# Designing an antibody against HypA

A phenylalanine stands out from a helix of HypA, the hydrogenase maturation nickel metallochaperone from Bacillota, at the site where our starting antibody Fv sits. Every structure here is computed, and every effect on binding is a prediction drawn from the modelled interface, not a measurement.

Target: MHEGAVCTEIIDIVSRAAAANDIRKVDEIILSVGPYSCLNPGQLNFYFEVAREGTCMAQASILVERDEALTGVSQMYIREIRGE

Starting binder: VH: EVKLVESGGGLVQPGGSLRLACATSGFTFSDYSMSWVRQPPGKALEWLGFILGKKYGFTTEYSASVKGRFTISRDNSQSSLYLQMNTLRAEDSATYYCARYSKETKKSLGYWGQGTLVTVSA VL: DIVMTQSPSSLAVSAGEKVTMNCKSSQSILIPGNGINVLAWYQQKPGQSPKLLIYWASTRVSGVPDRFTGSGSGTDFALTISSVQAEDLAVYYCKQNFDGETFGGGTKLEIK

Backbone model:
Amino acid sequence: MHEGAVCTEIIDIVSRAAAANDIRKVDEIILSVGPYSCLNPGQLNFYFEVAREGTCMAQASILVERDEALTGVSQMYIREIRGE
Amino acid sequence: EVKLVESGGGLVQPGGSLRLACATSGFTFSDYSMSWVRQPPGKALEWLGFILGKKYGFTTEYSASVKGRFTISRDNSQSSLYLQMNTLRAEDSATYYCARYSKETKKSLGYWGQGTLVTVSA
Amino acid sequence: DIVMTQSPSSLAVSAGEKVTMNCKSSQSILIPGNGINVLAWYQQKPGQSPKLLIYWASTRVSGVPDRFTGSGSGTDFALTISSVQAEDLAVYYCKQNFDGETFGGGTKLEIK
Repeated sequence: MHEGAVCTEIIDIVSRAAAANDIRKVDEIILSVGPYSCLNPGQLNFYFEVAREGTCMAQASILVERDEALTGVSQMYIREIRGE
Repeated sequence: EVKLVESGGGLVQPGGSLRLACATSGFTFSDYSMSWVRQPPGKALEWLGFILGKKYGFTTEYSASVKGRFTISRDNSQSSLYLQMNTLRAEDSATYYCARYSKETKKSLGYWGQGTLVTVSA
Repeated sequence: DIVMTQSPSSLAVSAGEKVTMNCKSSQSILIPGNGINVLAWYQQKPGQSPKLLIYWASTRVSGVPDRFTGSGSGTDFALTISSVQAEDLAVYYCKQNFDGETFGGGTKLEIK
């Protein structure tokens, strides 16, 4: 699993969603992954630290949740963004 | 003052094991991510792996060259970092450094120990 | 894995001369969202541990002389020393941390 590359995708998706919902400061990002995903939340947030710099996500963290309905090992989606 | 001191290096036979330690002081150890880096004599630096700080759940990552043979651990109560090296090979002969990351947003190793020499020889 | 290639492997110059050494990554290490290149430069003097000089490709660590300049973006990076001093005798390493962590092979700088 390439957590650095996942961060790039997350930044792109959340930026568009925040703009569409008039969120100017993101506090949390809720990422849903399948039950067999090898995605490591600690490593993901480690790479996210530099990727969020200078964005509306600059103080945000990523929370990873498991969703039994996701059957693909790489399947994931942004379930929620929380912000102001 | 941040201080890192490696120990535990020495001569070991191929196939053997060795445990390195890195004693730290001058910072709240559990808050910081740490790496091990090695350098064979006269050769380039090679990153071996990290163990992340408390914010990231103390998770580890390893380079392909050592994954499955080396284990990084930490004892936060003793402010110490460890490298357990198993199934040692001649190409593992090197000076081993522990290093502390600066701020994680900088993605850089800002503080280094003096290194400890490991020689794998029959 | 991202491979980092440094060139030249060594060079020798006189004190006061300008030098440029190069570091190339096998894929882009630029973060598109904020424009940060996740590249650091380290200096290792003979018999010493490495010392961080530059992070984010071009930001000097506090206390590093301004004769050291990092530049480049994407896959091509350079470290320039505008007026080499005798104490700059060292091997210089680049390192990426965009995805995983990889050092280059190093550039040895000698002073004539």

HC and LC mark the binder's heavy and light chains, and residues with neither label belong to the target. Numbering runs sequentially along each chain and follows no antibody scheme. Each substitution is made in the parent, the best design so far.

## 1. HC Y56T

Following HC Y56T, how does the binder compare with the parent?

Result: It is predicted to bind worse. In CDR-H2, HC Tyr56 lies against target Gly42, Asn45, Phe46 and Glu49, and hydrogen-bonds to Glu49. The shorter threonine loses Glu49, and some CDR-H3 packing disappears too, suggesting that reach matters here. Tyrosine stays.

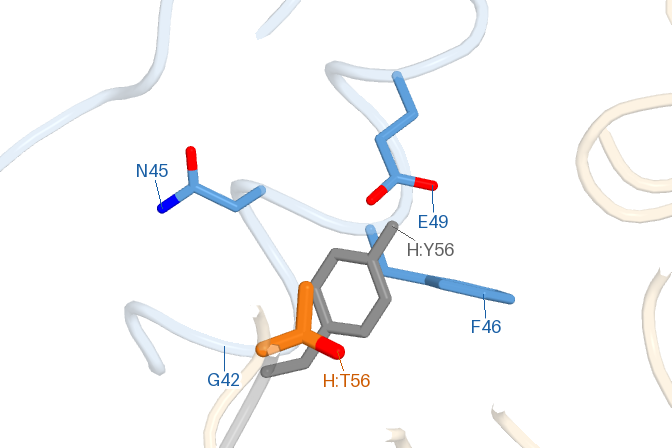
HC Y56T, with the old side chain in gray, the new in orange, and target Gly42, Asn45, Phe46 and Glu49 in blue. These views use one predicted model apiece and draw its polar contacts as dashes; the text goes by what most predictions agree on, which may be fewer bonds.

## 2. LC G100D

Is the LC G100D variant worse at binding than the parent?

Result: No, it is predicted to be equivalent. This CDR-L3 position hydrogen-bonds to target Tyr47 through its backbone, which aspartate can do as well as glycine. The new side chain adds no contact, and HC Glu61 loses its bond to Tyr47. The parent stands.

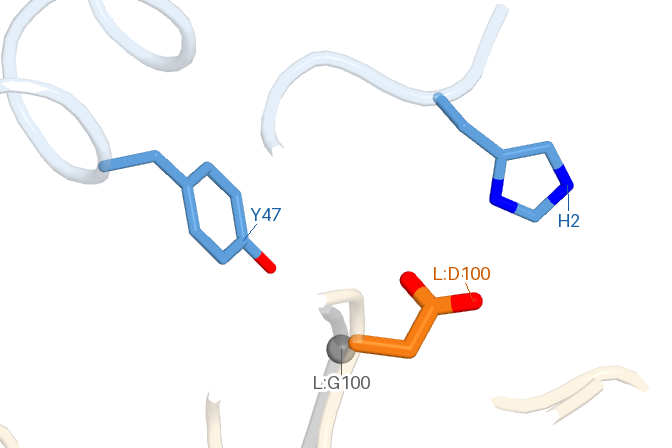
LC G100D beside target His2 and Tyr47.

## 3. LC G100S

Should we expect LC G100S to boost binding?

Result: No, expect no change. Serine also preserves the backbone bond to target Tyr47. Elsewhere, HC Glu61 replaces HC Thr60 as a partner for Gln43, and HC Lys107 loses its bond to the Phe46 backbone. Glycine is kept.

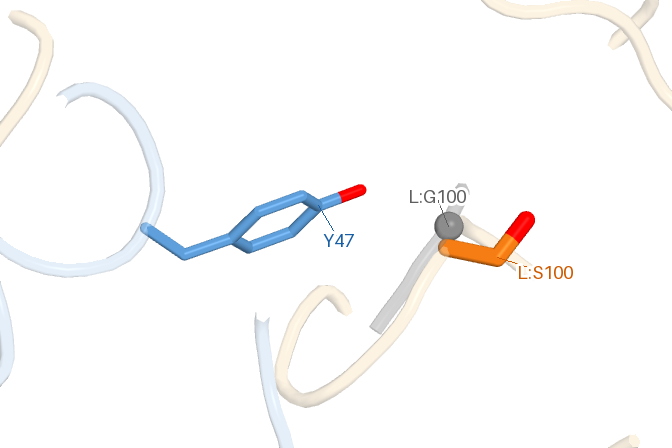
LC G100S beside target Tyr47.

## 4. LC G33L

LC G33L would impair recognition of the target. True?

Result: Not true; recognition is predicted to improve. LC Gly33 in CDR-L1 only grazes target Ile11 and Thr55, whereas leucine settles against both and reaches Ser15. It probably helps by covering a partly nonpolar patch that glycine leaves open. This design becomes the parent.

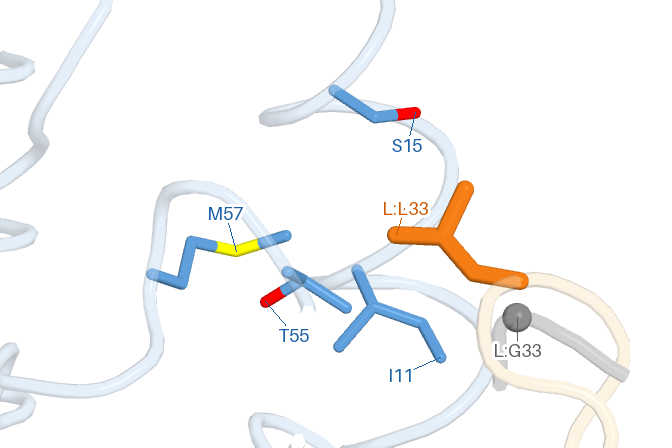
LC G33L with target Ile11, Ser15, Thr55 and Met57.

## 5. LC V38L

After LC V38L, how does binding compare with the parent's?

Result: Modelled binding is worse. Both side chains touch target Val50 from CDR-L1. Elsewhere, HC Lys55 gains packing with Glu49 and LC Asp99 loses it with Gly4. Leucine may fit this space less well, but the contacts give no clear explanation. Valine stays.

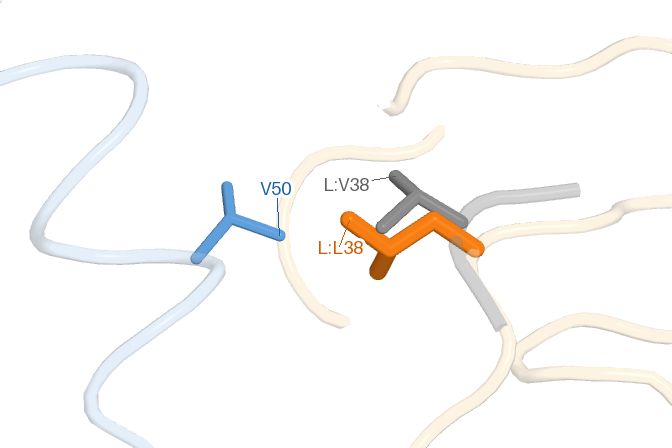
LC V38L next to target Val50.

## 6. HC K55H

Does the HC K55H variant bind worse than the parent?

Result: No, the two are computed to be equivalent. HC Lys55 in CDR-H2 forms a salt bridge with target Glu49 but sits near the positive Arg52. Histidine hydrogen-bonds to Glu49 without that repulsion, while HC Lys107 picks up a salt bridge to Glu49. The gains and losses may cancel, and the parent is unchanged.

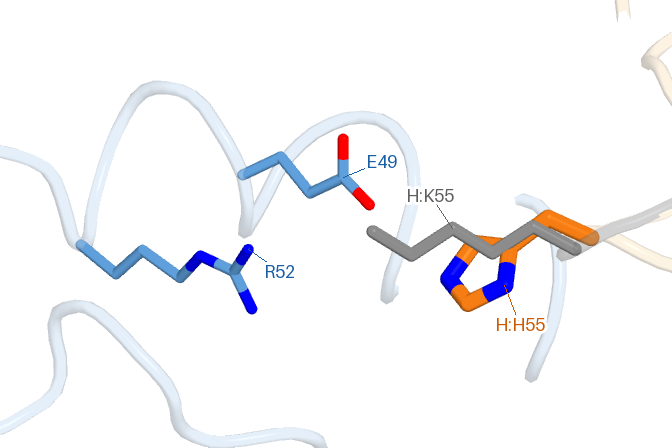
HC K55H with target Glu49 and Arg52.

## 7. LC P32V

Is LC P32V likely to strengthen binding?

Result: No, no change is expected. LC Pro32 in CDR-L1 merely brushes target Thr8, and valine makes no lasting contact. A hydrophobic side chain presumably gains little where it does not meet the target. Proline remains.

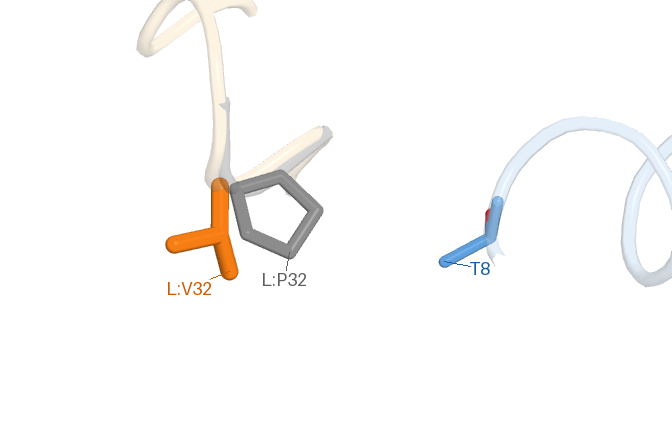
LC P32V near target Thr8.

## 8. HC L52G

HC L52G would impair recognition. True?

Result: Not true; predicted recognition holds steady. HC Leu52 in CDR-H2 rests on target Gln43 and Phe46, and glycine gives up both. HC Thr59 also loses its packing with Asn40. New packing of HC Glu61 against Gln43 may compensate, though the contacts do not fully explain the tolerance. Leucine is retained.

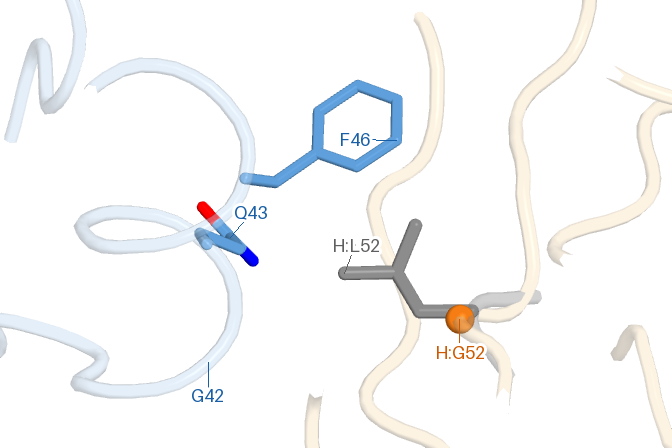
HC L52G with target Gly42, Gln43 and Phe46.

## 9. HC K55E

With HC K55E, how does the binder compare with the parent?

Result: It is predicted to bind comparably. Reversing the charge removes both the salt bridge to target Glu49 and the repulsion from Arg52, and glutamate finds no stable partner. Lysine seems to bring little net benefit between these opposite charges. The parent carries on.

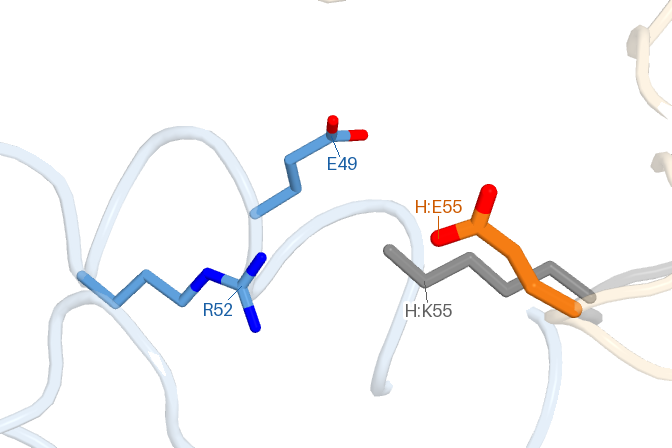
HC K55E near target Glu49 and Arg52.

## 10. LC I36K

Is the LC I36K variant a poorer binder than the parent?

Result: Yes, it is predicted to be worse. LC Ile36 in CDR-L1 lies against target Val50 and Glu53. Lysine gains a salt bridge with Glu53 but leaves Val50, as does LC Val38. The charge pair apparently cannot replace the nonpolar cover over Val50, so isoleucine stays.

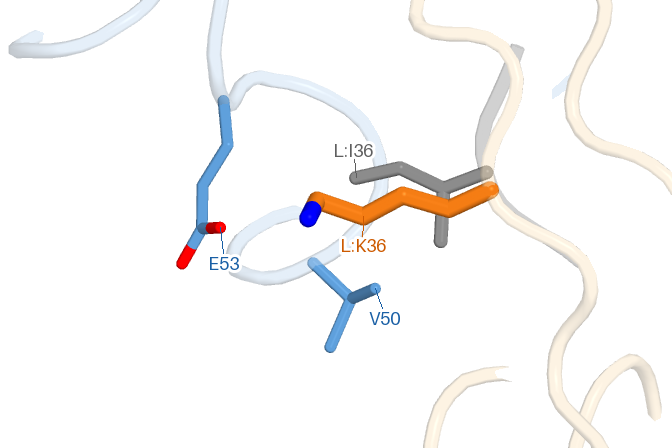
LC I36K with target Val50 and Glu53.

## 11. HC K107M

Should we expect HC K107M to boost binding?

Result: Yes, a boost is predicted. In CDR-H3, lysine and methionine both nestle against target Phe46, Tyr47 and Val50. The likely difference is chemical: methionine offers a similarly long, flexible chain without bringing a charge into this hydrophobic patch. Although LC Val38 loses touch with Val50, the design becomes the parent, carrying LC G33L with it.

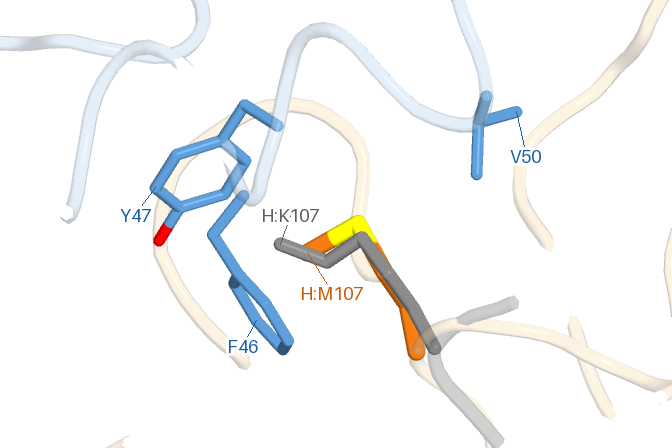
HC K107M against target Phe46, Tyr47 and Val50.

## 12. HC F50R

HC F50R would weaken recognition of the target. True?

Result: Not true; modelled recognition improves. HC Phe50 in CDR-H2 leans on target Gln43 and Phe46. Arginine keeps the Phe46 contact and hydrogen-bonds to Gln43 and Tyr47, probably satisfying polar groups that a plain ring cannot. A backbone bond to Gln43 shifts from HC Thr60 to HC Thr59, and LC Trp56 gains contact with target Val50. The substitution joins the parent.

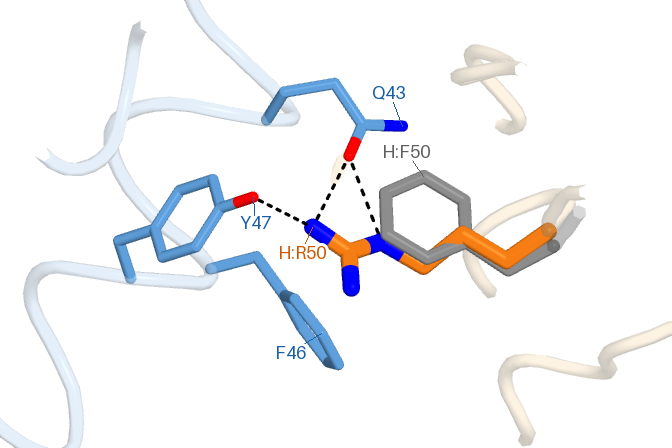
HC F50R with target Gln43, Phe46 and Tyr47.

## 13. HC Y56F

Following HC Y56F, how does binding compare with the parent's?

Result: Computed binding is comparable. Phenylalanine loses the hydrogen bond to target Glu49 but still spans Gly42, Asn45, Phe46 and Glu49, while HC Lys106 gains a bond to the Glu49 backbone. Set beside the threonine design, this suggests that the ring matters more than the hydroxyl. The parent keeps tyrosine.

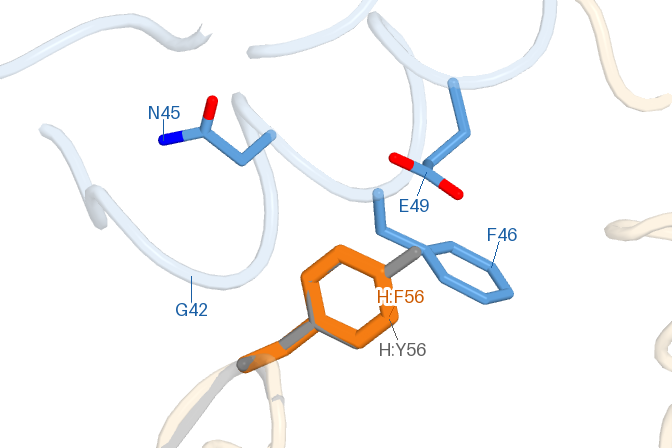
HC Y56F along target Gly42, Asn45, Phe46 and Glu49.

## 14. HC Y101N

Is the HC Y101N variant worse at binding than the parent?

Result: Yes, its predicted binding is worse. HC Tyr101 in CDR-H3 presses against target Phe46, which the smaller, polar asparagine scarcely reaches. HC Ser33 loses its contact with that ring too. Uncovering Phe46 is the likely cost, and the substitution is dropped.

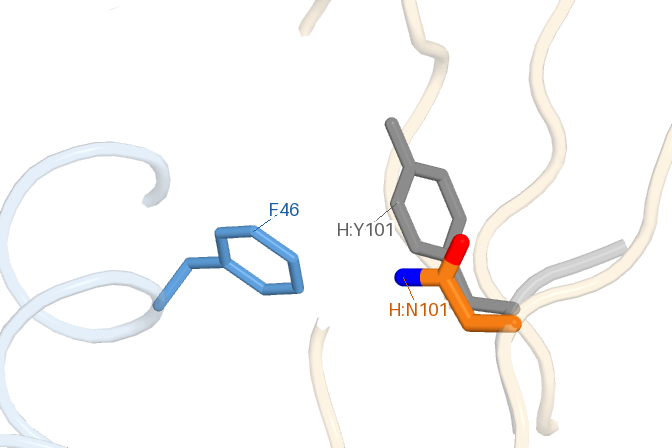
HC Y101N beside target Phe46.

## 15. HC L52Q

Is HC L52Q likely to strengthen binding?

Result: No, expect a decline. Glutamine still touches target Gln43 and Phe46 and adds a hydrogen bond to Gln43, but HC Tyr56 and HC Lys106 lose packing with Glu49, and LC Phe98 with Thr8. Since glycine is tolerated here, the trouble may be a polar amide beside Phe46, or the shifts it causes, more than the absence of leucine. The parent stands.

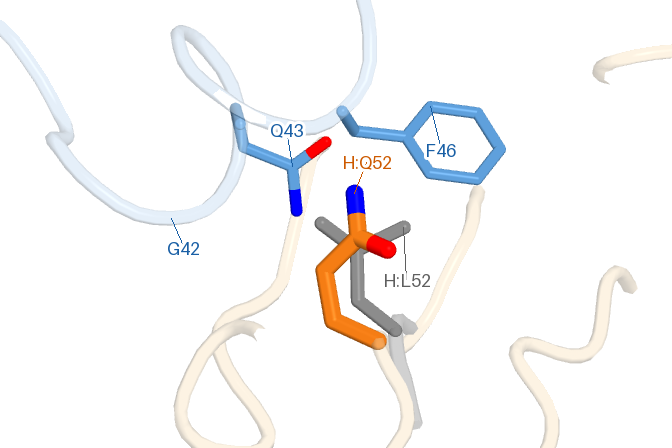
HC L52Q with target Gly42, Gln43 and Phe46.

## 16. HC M107Q

HC M107Q would impair recognition. True?

Result: Not true; recognition is predicted to stay steady. Glutamine keeps target Phe46 and Val50, lets go of Tyr47 and hydrogen-bonds to Glu49. Its similar showing suggests that the earlier gain owes more to removing lysine's charge than to anything unique about methionine. Methionine remains in the parent.

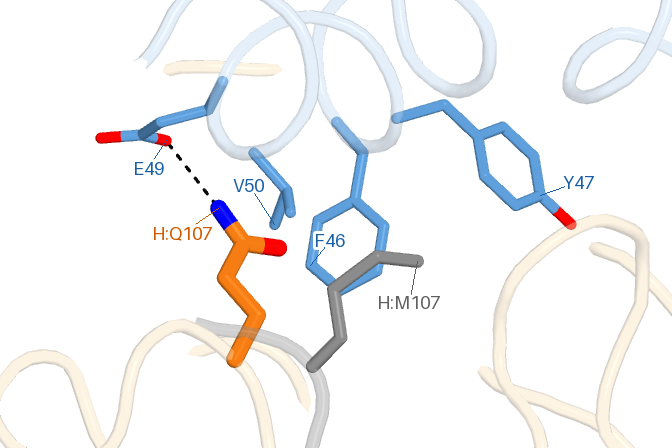
HC M107Q with target Phe46, Tyr47, Glu49 and Val50.

## 17. HC S33D

After HC S33D, how does the binder compare with the parent?

Result: It is expected to bind about as well. Serine and aspartate both touch target Phe46 from CDR-H1, and the added charge finds no partner on the target. HC Lys106 loses its packing with Glu49 at no evident cost. Serine is kept.

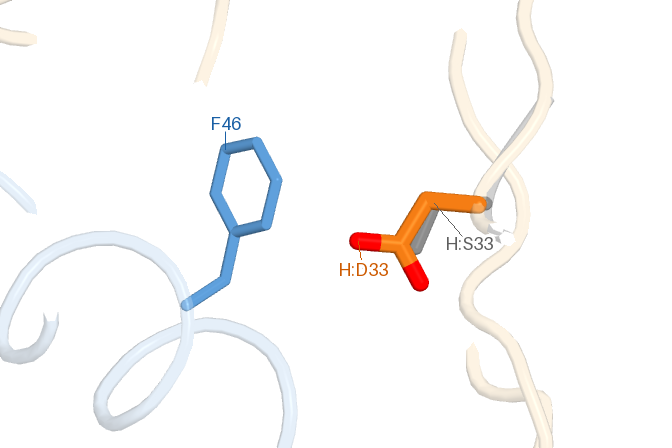
HC S33D next to target Phe46.

## 18. HC R50Y

Does the HC R50Y variant bind worse than the parent?

Result: Yes, it is computed to be worse. Tyrosine keeps the contact with target Phe46 but forms neither of arginine's bonds to Gln43 and Tyr47, and HC Thr59 also stops hydrogen-bonding to Gln43. Both aromatic residues tried here trail arginine, which points to this polar network as its advantage. Arginine stays.

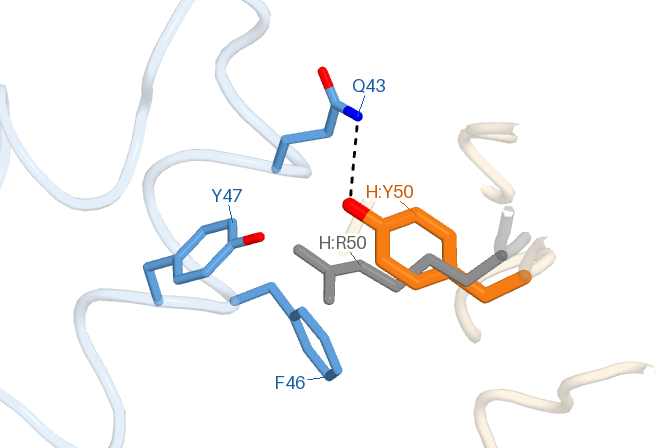
HC R50Y with target Gln43, Phe46 and Tyr47.

## The best design

The best design combines LC G33L, HC K107M and HC F50R. It is predicted to bind far better than the starting antibody, and its interface is modelled with confidence.

Final binder: VH: EVKLVESGGGLVQPGGSLRLACATSGFTFSDYSMSWVRQPPGKALEWLGRILGKKYGFTTEYSASVKGRFTISRDNSQSSLYLQMNTLRAEDSATYYCARYSKETKMSLGYWGQGTLVTVSA VL: DIVMTQSPSSLAVSAGEKVTMNCKSSQSILIPLNGINVLAWYQQKPGQSPKLLIYWASTRVSGVPDRFTGSGSGTDFALTISSVQAEDLAVYYCKQNFDGETFGGGTKLEIK

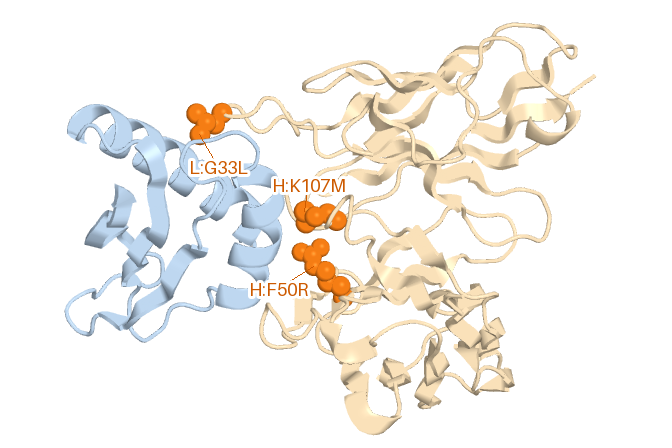
The whole final complex, with the target in pale blue, the binder in pale orange and the side chains that differ from the start as orange spheres.

## What HypA wants from a binder

The predictions favor enclosing target Phe46, Tyr47 and Val50 in largely nonpolar side chains. That means aromatic rings at HC 56 and HC 101, a long uncharged residue such as methionine or glutamine at HC 107, isoleucine at LC 36 and valine at LC 38. Leucine at LC 33 extends the covered surface to target Ile11, Ser15 and Thr55.

Polar chemistry is favored at HC 50, where arginine reaches target Gln43 and Tyr47 while still touching Phe46. The model also retains hydrogen bonds from LC Asn34 to the target backbone around Val50, and from LC Asp99 to His2, though neither position is varied. The substitutions tried at HC 33, HC 55, LC 32 and LC 100 make little predicted difference.

The predictions argue against replacing the rings at HC 56 or HC 101 with small polar residues, enlarging LC Val38 to leucine, or putting an aromatic residue at HC 50. They also disfavor lysine at LC 36 and glutamine at HC 52, each of which gains a polar bond while packing is lost nearby.